# Fitting a minibinder to a tryptophan-rich surface

A tryptophan, the second of an adjacent pair on a helix, lay at the heart of this binding site. It belonged to our target, a reverse transcriptase zinc-binding domain-containing protein from Fagus sylvatica.

The target sequence: MEDRNHLFFKCSFSSRIWKYIMGLCLASSVPDNWDLLLEWGIKNLKGRSFRATLCKIAWWATVYHLWQQRNARLHAGEMKLEENIIKAIRRDVRAKMEAVKAPASILHQTLCNNWNILLCTF

The starting minibinder, 66 residues long: MMTPEEQFERARDMALESPKILVAVTDVMARYMASPDPDDSLEDLVQEMERALAEYLREKEEEEAQ

Computed backbone of the complex, before any changes:
């Protein structure tokens, strides 16, 4: 529990990346405690809405790239720059969301602007 | 027979369809990421993820069998 809290909330490198990405998803009230975060994810990311889908992809991409960075550091001594990790996360999200259509809304438009996704409406 | 890489990609795809799976897989990955031990590997991670996925799927089947 403490190690996972350290990963997401106490380590400045990982915490900055996590908070930046969740902000791009317009995810408000995201807990800063691991157990509450997991409960929040289950409760708030249900369904197939554009935002829910985007947030799940961004969540996965962030965790995956932080894991990859940790492995690169420990196994090869490489240190990736924060902005390169964020760029990789944004690339993964854009690639997955590029073909997803959604009803027109201010929320949909804002998310597409935040992620440089081509606006695709019904 | 799937390789560890293929098993990881399957778990990723399942996580994107279900927030319960996403959270379970995230918990496993976060544990490995927080470890100072340099010996974790994709194979070890995938093995733990498959255990968590199997538990989730078993619980879902029991719910549907009611």
């Amino acid at each position: 529990m403490e190690d996972r809290n350290h990963l997401f909330f106490k380590c400045s490198f990982s915490s900055r990346i996590w908070k930046y990405i969740m902000g791009l998803c317009l995810a408000s009230s995201v807990p800063d405690n691991w157990d509450l975060l997991l409960e929040w994810g289950i409760k708030n990311l249900k369904g197939r809405s554009f935002r829910a889908t985007l947030c799940k992809i961004a969540w996965w991409a962030t965790v995956y790239h932080l894991w990859q960075q940790r492995n690169a550091r420990l196994h090869a001594g490489e240190m990736k720059l924060e902005e390169n990790i964020i760029k990789a996360i944004r690339r993964d999200v854009r690639a997955k969301m590029e073909a997803v259509k959604a009803p027109a809304s201010i929320l949909h438009q804002t998310l597409c602007n935040n992620w440089n996704i081509l606006l695709c409406t019904f | 027979m799937m390789t560890p890489e293929e098993q990881f990609e399957r778990a990723r795809d399942m996580a994107l369809e279900s927030p319960k799976i996403l959270v379970a897989v995230t918990d496993v990955m976060a544990r490995y990421m927080a470890s100072p031990d340099p010996d974790d590997s994709l194979e070890d991670l995938v093995q733990e993820m498959e255990r968590a996925l199997a538990e989730y799927l078993r619980e879902k089947e029991e719910e549907e069998a009611q």

However plausible, the structures and binding effects described here were all predicted, never measured.

That tryptophan was target W60, and both the first and second helices of the binder leaned against it. Each trial changed the parent sequence, meaning the best design up to that point, and every substitution was in the binder.

## The second helix and its neighbours

Trial 1 combined L22A and A34H in the second helix. L22 had rested against target K56, W59 and W60, and A34 against target D3. Predicted affinity fell sharply, and the binder could not be placed reliably. Lost leucine packing was a plausible cause, though the histidine may have contributed.

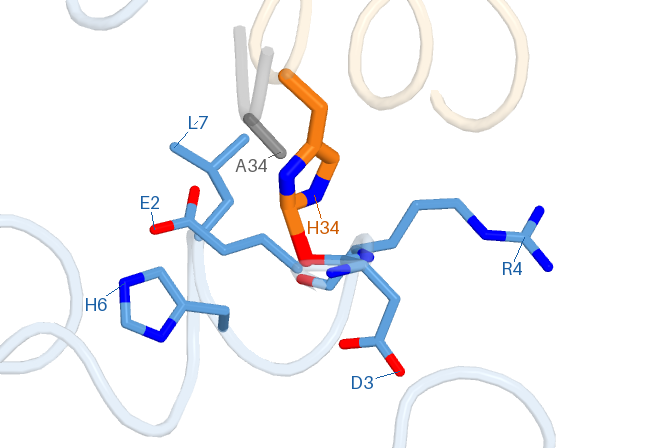
A34H near target D3, R4 and H6, with the old side chain gray, the new one orange and target residues blue. Dashes in these pictures mark polar contacts in a single prediction; some don't hold up in repeat predictions, and the text doesn't count them.

Trial 2 made T26R, replacing a threonine that touched target W34, W59 and V63 and hydrogen-bonded to W59. The modelled interaction got much weaker. No dependable pose emerged, probably because a long, charged side chain suited this hydrophobic patch poorly.

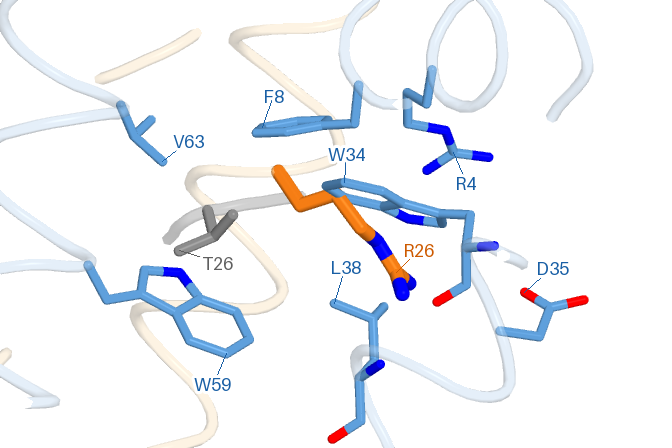
T26R laid onto the parent's pose, near target W34, W59 and V63.

Trial 3 paired L16E with M33Q. L16, in the first helix, had contacted target K56 and I57, while M33 lay among target L7, F8, L66 and W67, its backbone bonded to R70. The pair was predicted to be damaging, and the binding arrangement became uncertain. Either polar replacement could have given up useful hydrophobic contact.

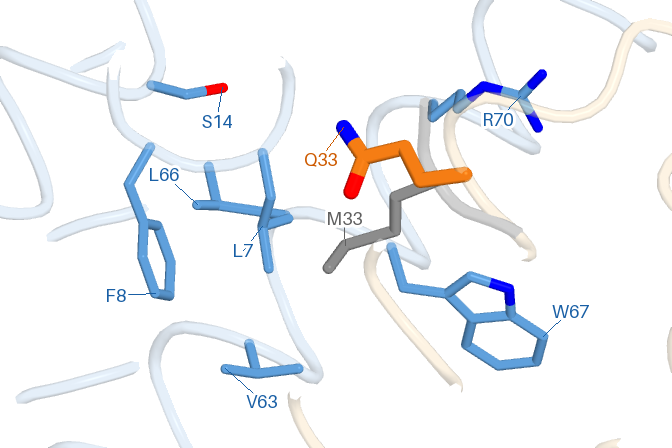
M33Q among target L7, F8, L66 and W67.

In trial 4, V23E changed a valine that sat against target L38 and I42. The variant was expected to be a far weaker binder. Its position was unresolved, but burying a carboxylate against aliphatic side chains would likely have been costly.

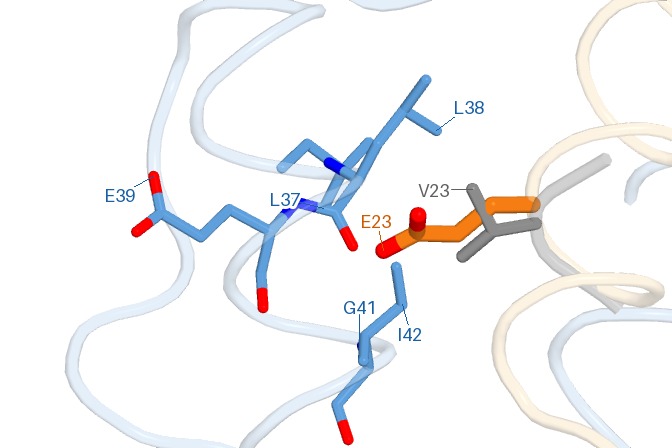
V23E laid onto the parent's pose, near target L38, E39 and I42.

Trial 5 brought R31A and, in the following loop, S35P. R31 had grazed target R4, and the backbone of S35 had hydrogen-bonded to target R70. This design was inferior by the score. Both contacts survived, so they did not explain the result.

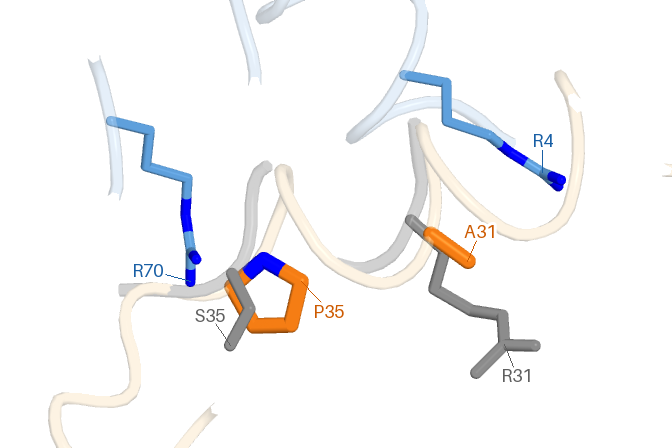
S35P and R31A with target R4 and R70.

## Where the first two helices meet

Trial 6 joined L16I to P19A. L16 had touched target K56 and I57, and P19, at the start of the second helix, had met target I42, L45 and K46. Predicted affinity fell steeply, with no trustworthy pose. The rigid proline may have shaped the turn, but neither substitution was tested alone.

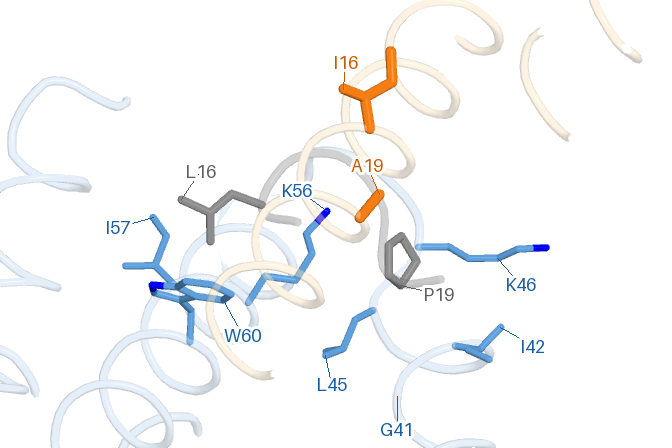
P19A and L16I laid onto the parent's pose, near target I42, L45, K46, K56 and I57.

Trial 7, A15L, enlarged a first-helix alanine lying against target W60. The modelled interaction got weaker, and the binder's placement was unclear. Perhaps there was little room for more than a methyl group so close to the ring.

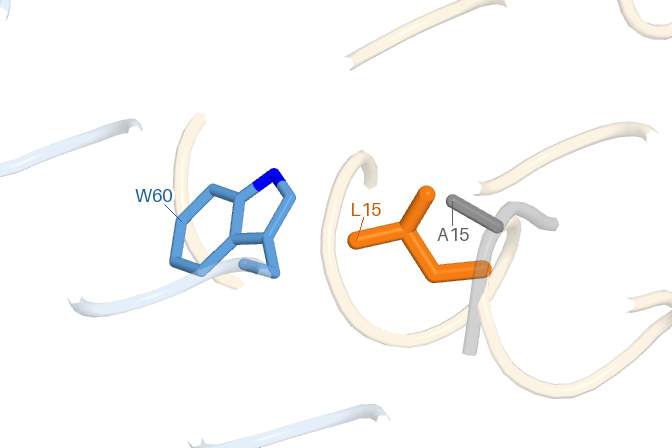
A15L beside target W60.

Trial 8 made L22G, removing the side chain that met target K56, W59 and W60. This was predicted to be severely damaging, and no convincing complex formed. Glycine presumably cost both packing and helix stability.

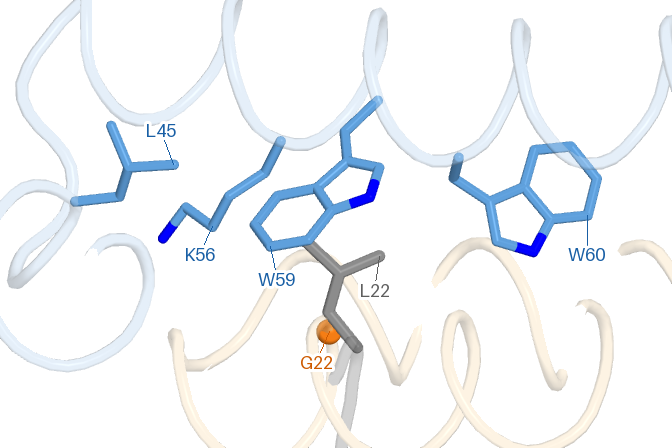
L22G near target K56, W59 and W60.

Trial 9 tried L22V at that same contact, along with P36S, at a loop proline that brushed target R70. The result was far inferior by the score, again without a reliable pose. Every shorter residue tried at position 22 had fared badly, suggesting that leucine's reach mattered, although only glycine was tested alone.

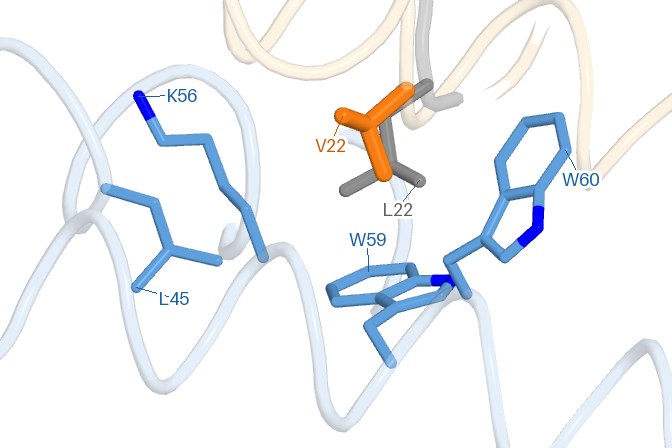
L22V near target L45, K56, W59 and W60.

Trial 10 made A11L, at a first-helix alanine with no consistent target contact. Predicted affinity rose greatly, and this became the parent sequence. L11 only skimmed target W60, hardly enough to explain the gain. It may instead have steadied the binder's own helices.

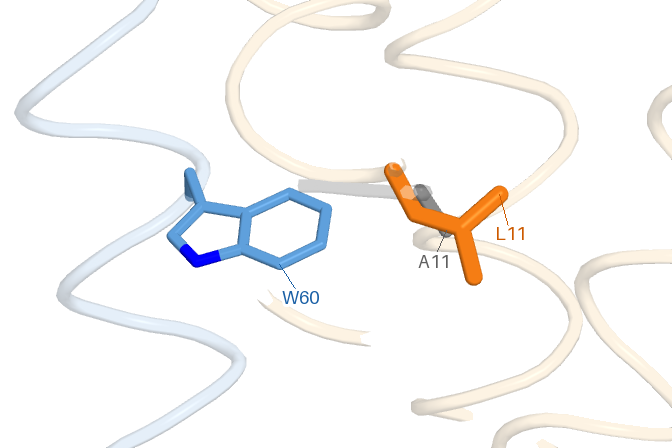
A11L near target W60.

## Along the second helix

Trial 11 introduced D27L. The aspartate had formed a salt bridge with target R4, hydrogen-bonded to target W34 and touched target L38. The modelled interaction got far weaker. Leucine kept only nonpolar contact with W34, and binder V23, T26 and A30 each lost some packing. The aspartate's polar bonds had probably helped hold the helix in register.

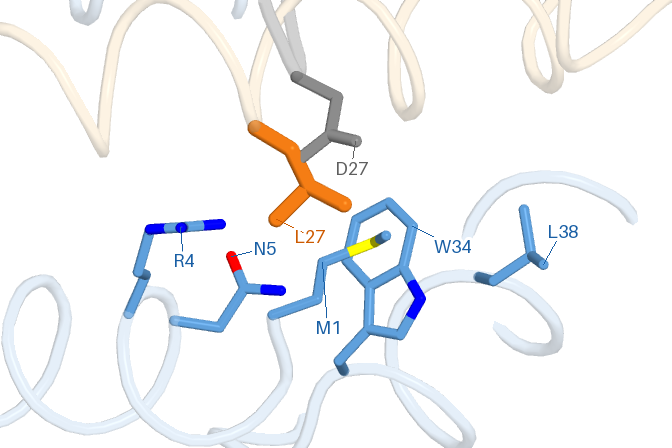
D27L with target R4, W34 and L38.

Trial 12 combined P19L and L45I. In this parent, P19 touched target L45 and K46, while the binder's own L45, in the third helix, touched target W67. The variant was expected to be a weaker binder. I45 still reached W67, but L19 shifted to target G41 and I42. Binder K20 and V23 lost contact with I42, and D27 with target L38, hinting that the new leucine had displaced its neighbours.

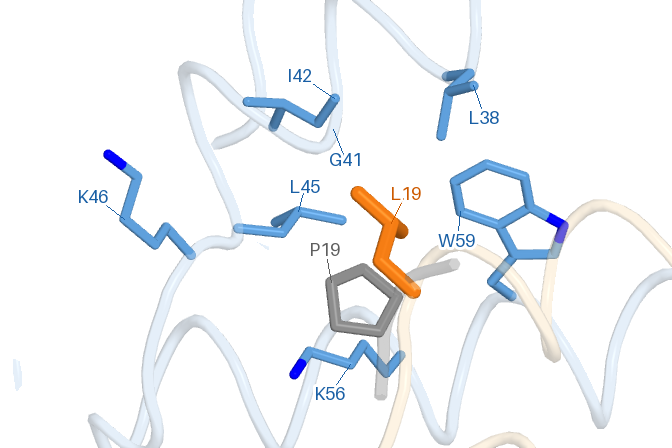
P19L near target G41, I42, L45 and K46.

Trial 13 made M33Y, where methionine nestled among target L7, F8, L66, W67 and R70. The substitution was predicted to be advantageous and was carried forward. Tyrosine kept those contacts and the backbone bond to R70, and added a hydrogen bond to target S14. Elsewhere, binder L16 gained a backbone bond to target K56, while binder D37 lost one to R70. The ring seemingly filled the hydrophobic pocket while delivering a hydroxyl to a polar partner, a combination glutamine could not offer.

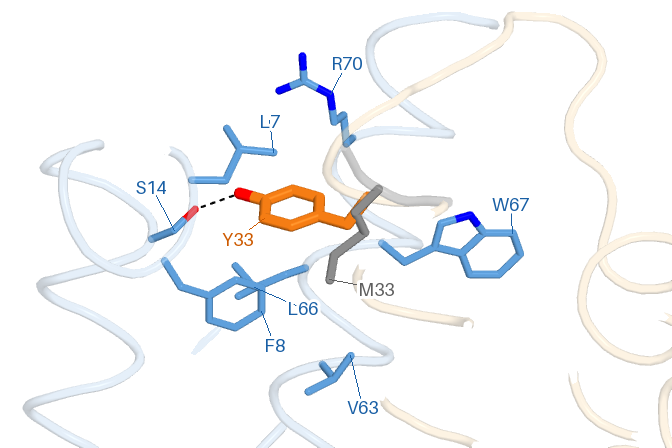
M33Y among target L7, F8, S14, L66, W67 and R70.

## Around the paired tryptophans

Trial 14, R12V, replaced a first-helix arginine that lay on target W60, close to the like charge of target K96. Predicted affinity fell a long way. Valine still touched W60, and binder E9 even gained a salt bridge to K96, so the contacts gave no clear explanation. Arginine may have covered the ring better, and valine is also a poorer helix former.

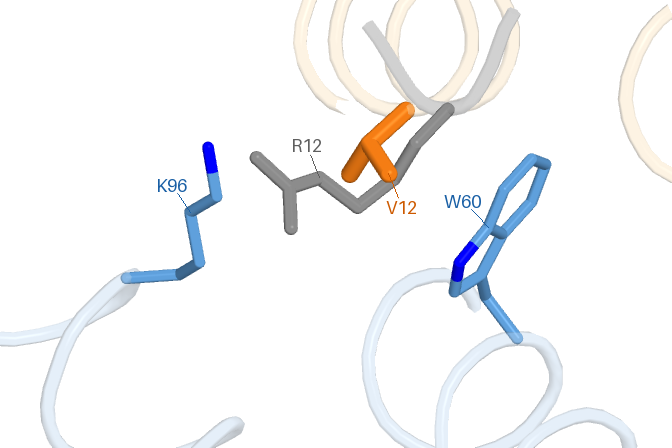
R12V with target W60 and K96.

Trial 15 made T26L. Here the threonine touched target W59 and W60 and hydrogen-bonded to W59. The modelled interaction got stronger, and L26 entered the parent sequence. Leucine gave up the hydrogen bond but met both tryptophans and target V63. Binder Y32 gained contact with target W67, while binder L22 lost target W60 and binder A30 lost target F8. Set beside T26R, this suggested that extra bulk was welcome here if it was nonpolar.

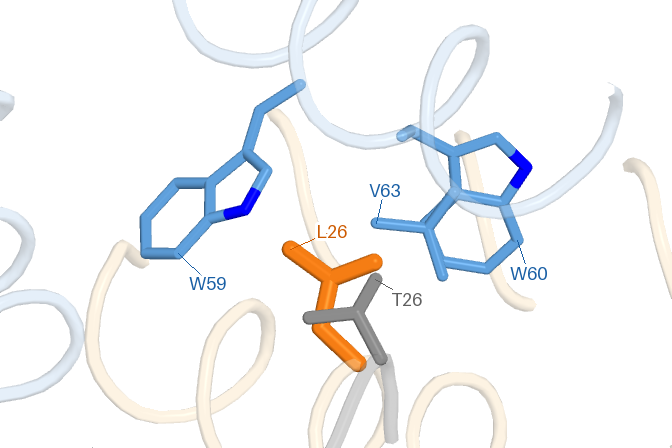
T26L against target W59, W60 and V63.

Trial 16 made R12N, at the arginine still lying on target W60 near K96. This variant was inferior by the score. Like valine, asparagine kept contact with W60, and binder E9 paired with K96. Both results fitted the idea that a long, helix-friendly cation beside the aromatic ring was worth more than relief from charge repulsion.

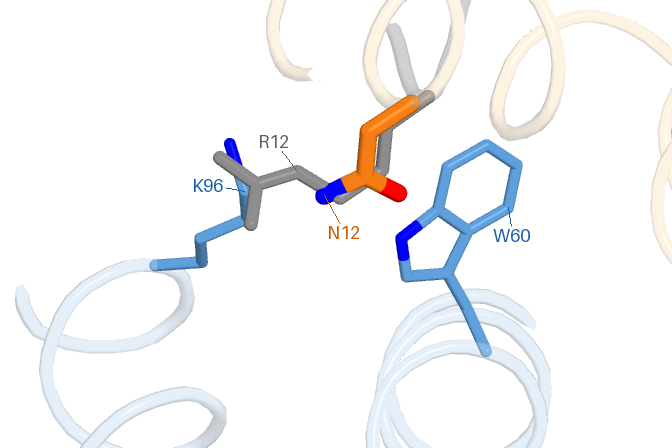
R12N with target W60 and K96.

## The flanks of the site

Trial 17 coupled F8H with L42Y. Binder F8, in the first helix, had rested on target W60 and Y64, and L42, in the third, had only just reached target W67. Predicted affinity fell. H8 kept both partners and hydrogen-bonded to W60, Y42 met Y64 and W67, and binder L11 settled against W60. However, binder Y32 lost W67 and binder P36 lost target L74. Those losses may have outweighed the gains, but neither substitution could be singled out.

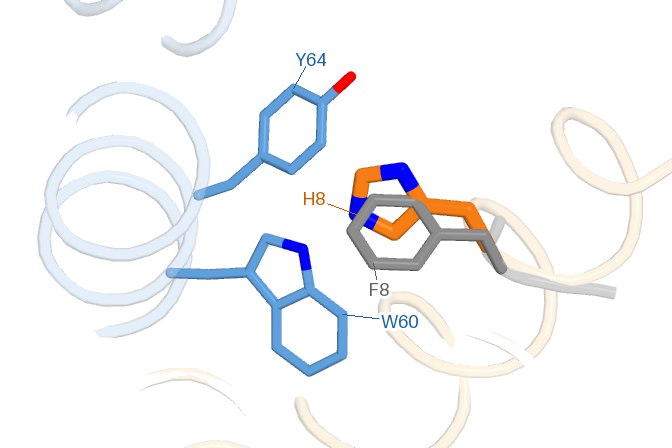
F8H beside target W60 and Y64.

Trial 18 combined L16I and A30M. L16 had touched target K56, I57 and K96, with a backbone bond to K56, and A30 had touched target R4 and W34. The pair was superior by the score, and both were kept. I16 retained the backbone bond and lay against target T53 and I57, while M30 added target F8 and V63 to alanine's contacts. Binder L26 gained target W34, and binder P19 lost target I42. Methionine plausibly filled spare hydrophobic space, though the credit could not be divided.

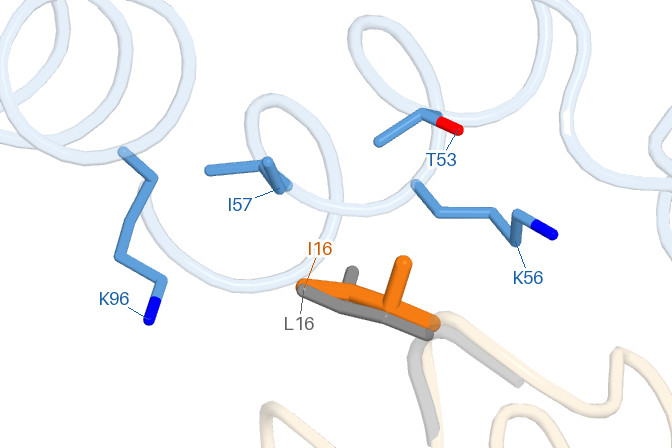
L16I near target T53, K56, I57 and K96.

## The whole interface

The best design carried A11L, L16I, T26L, A30M and M33Y. Its interface was modelled with confidence, and it was expected to be a much stronger binder than the starting design.

Its sequence: MMTPEEQFERLRDMAIESPKILVAVLDVMMRYYASPDPDDSLEDLVQEMERALAEYLREKEEEEAQ

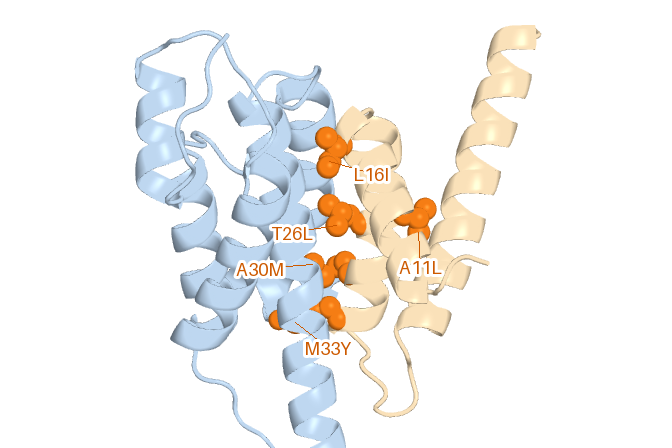
The final complex, with the target pale blue, the binder pale orange and side chains that differ from the start as orange spheres.

So what did this target want? The predictions favored a largely hydrophobic second helix laid across target W34, W59, W60 and V63, with leucine at binder positions 22 and 26 and valine at 23. They favored polar groups with specific partners: aspartate at 27 for target R4 and W34, and tyrosine at 33, its ring in the pocket and its hydroxyl reaching target S14.

On the first helix, they favored arginine at 12 and a small alanine at 15 against target W60, with leucine at 11 just beyond. Isoleucine at 16 and methionine at 30 were supported only as a pair, and the case for keeping binder F8 and P19 also rested on paired substitutions.

The changes to avoid, by these predictions, were a negative charge at binder position 23, a positive one at 26, shorter side chains at 12 or 22, extra bulk at 15, and a nonpolar replacement for the aspartate at 27.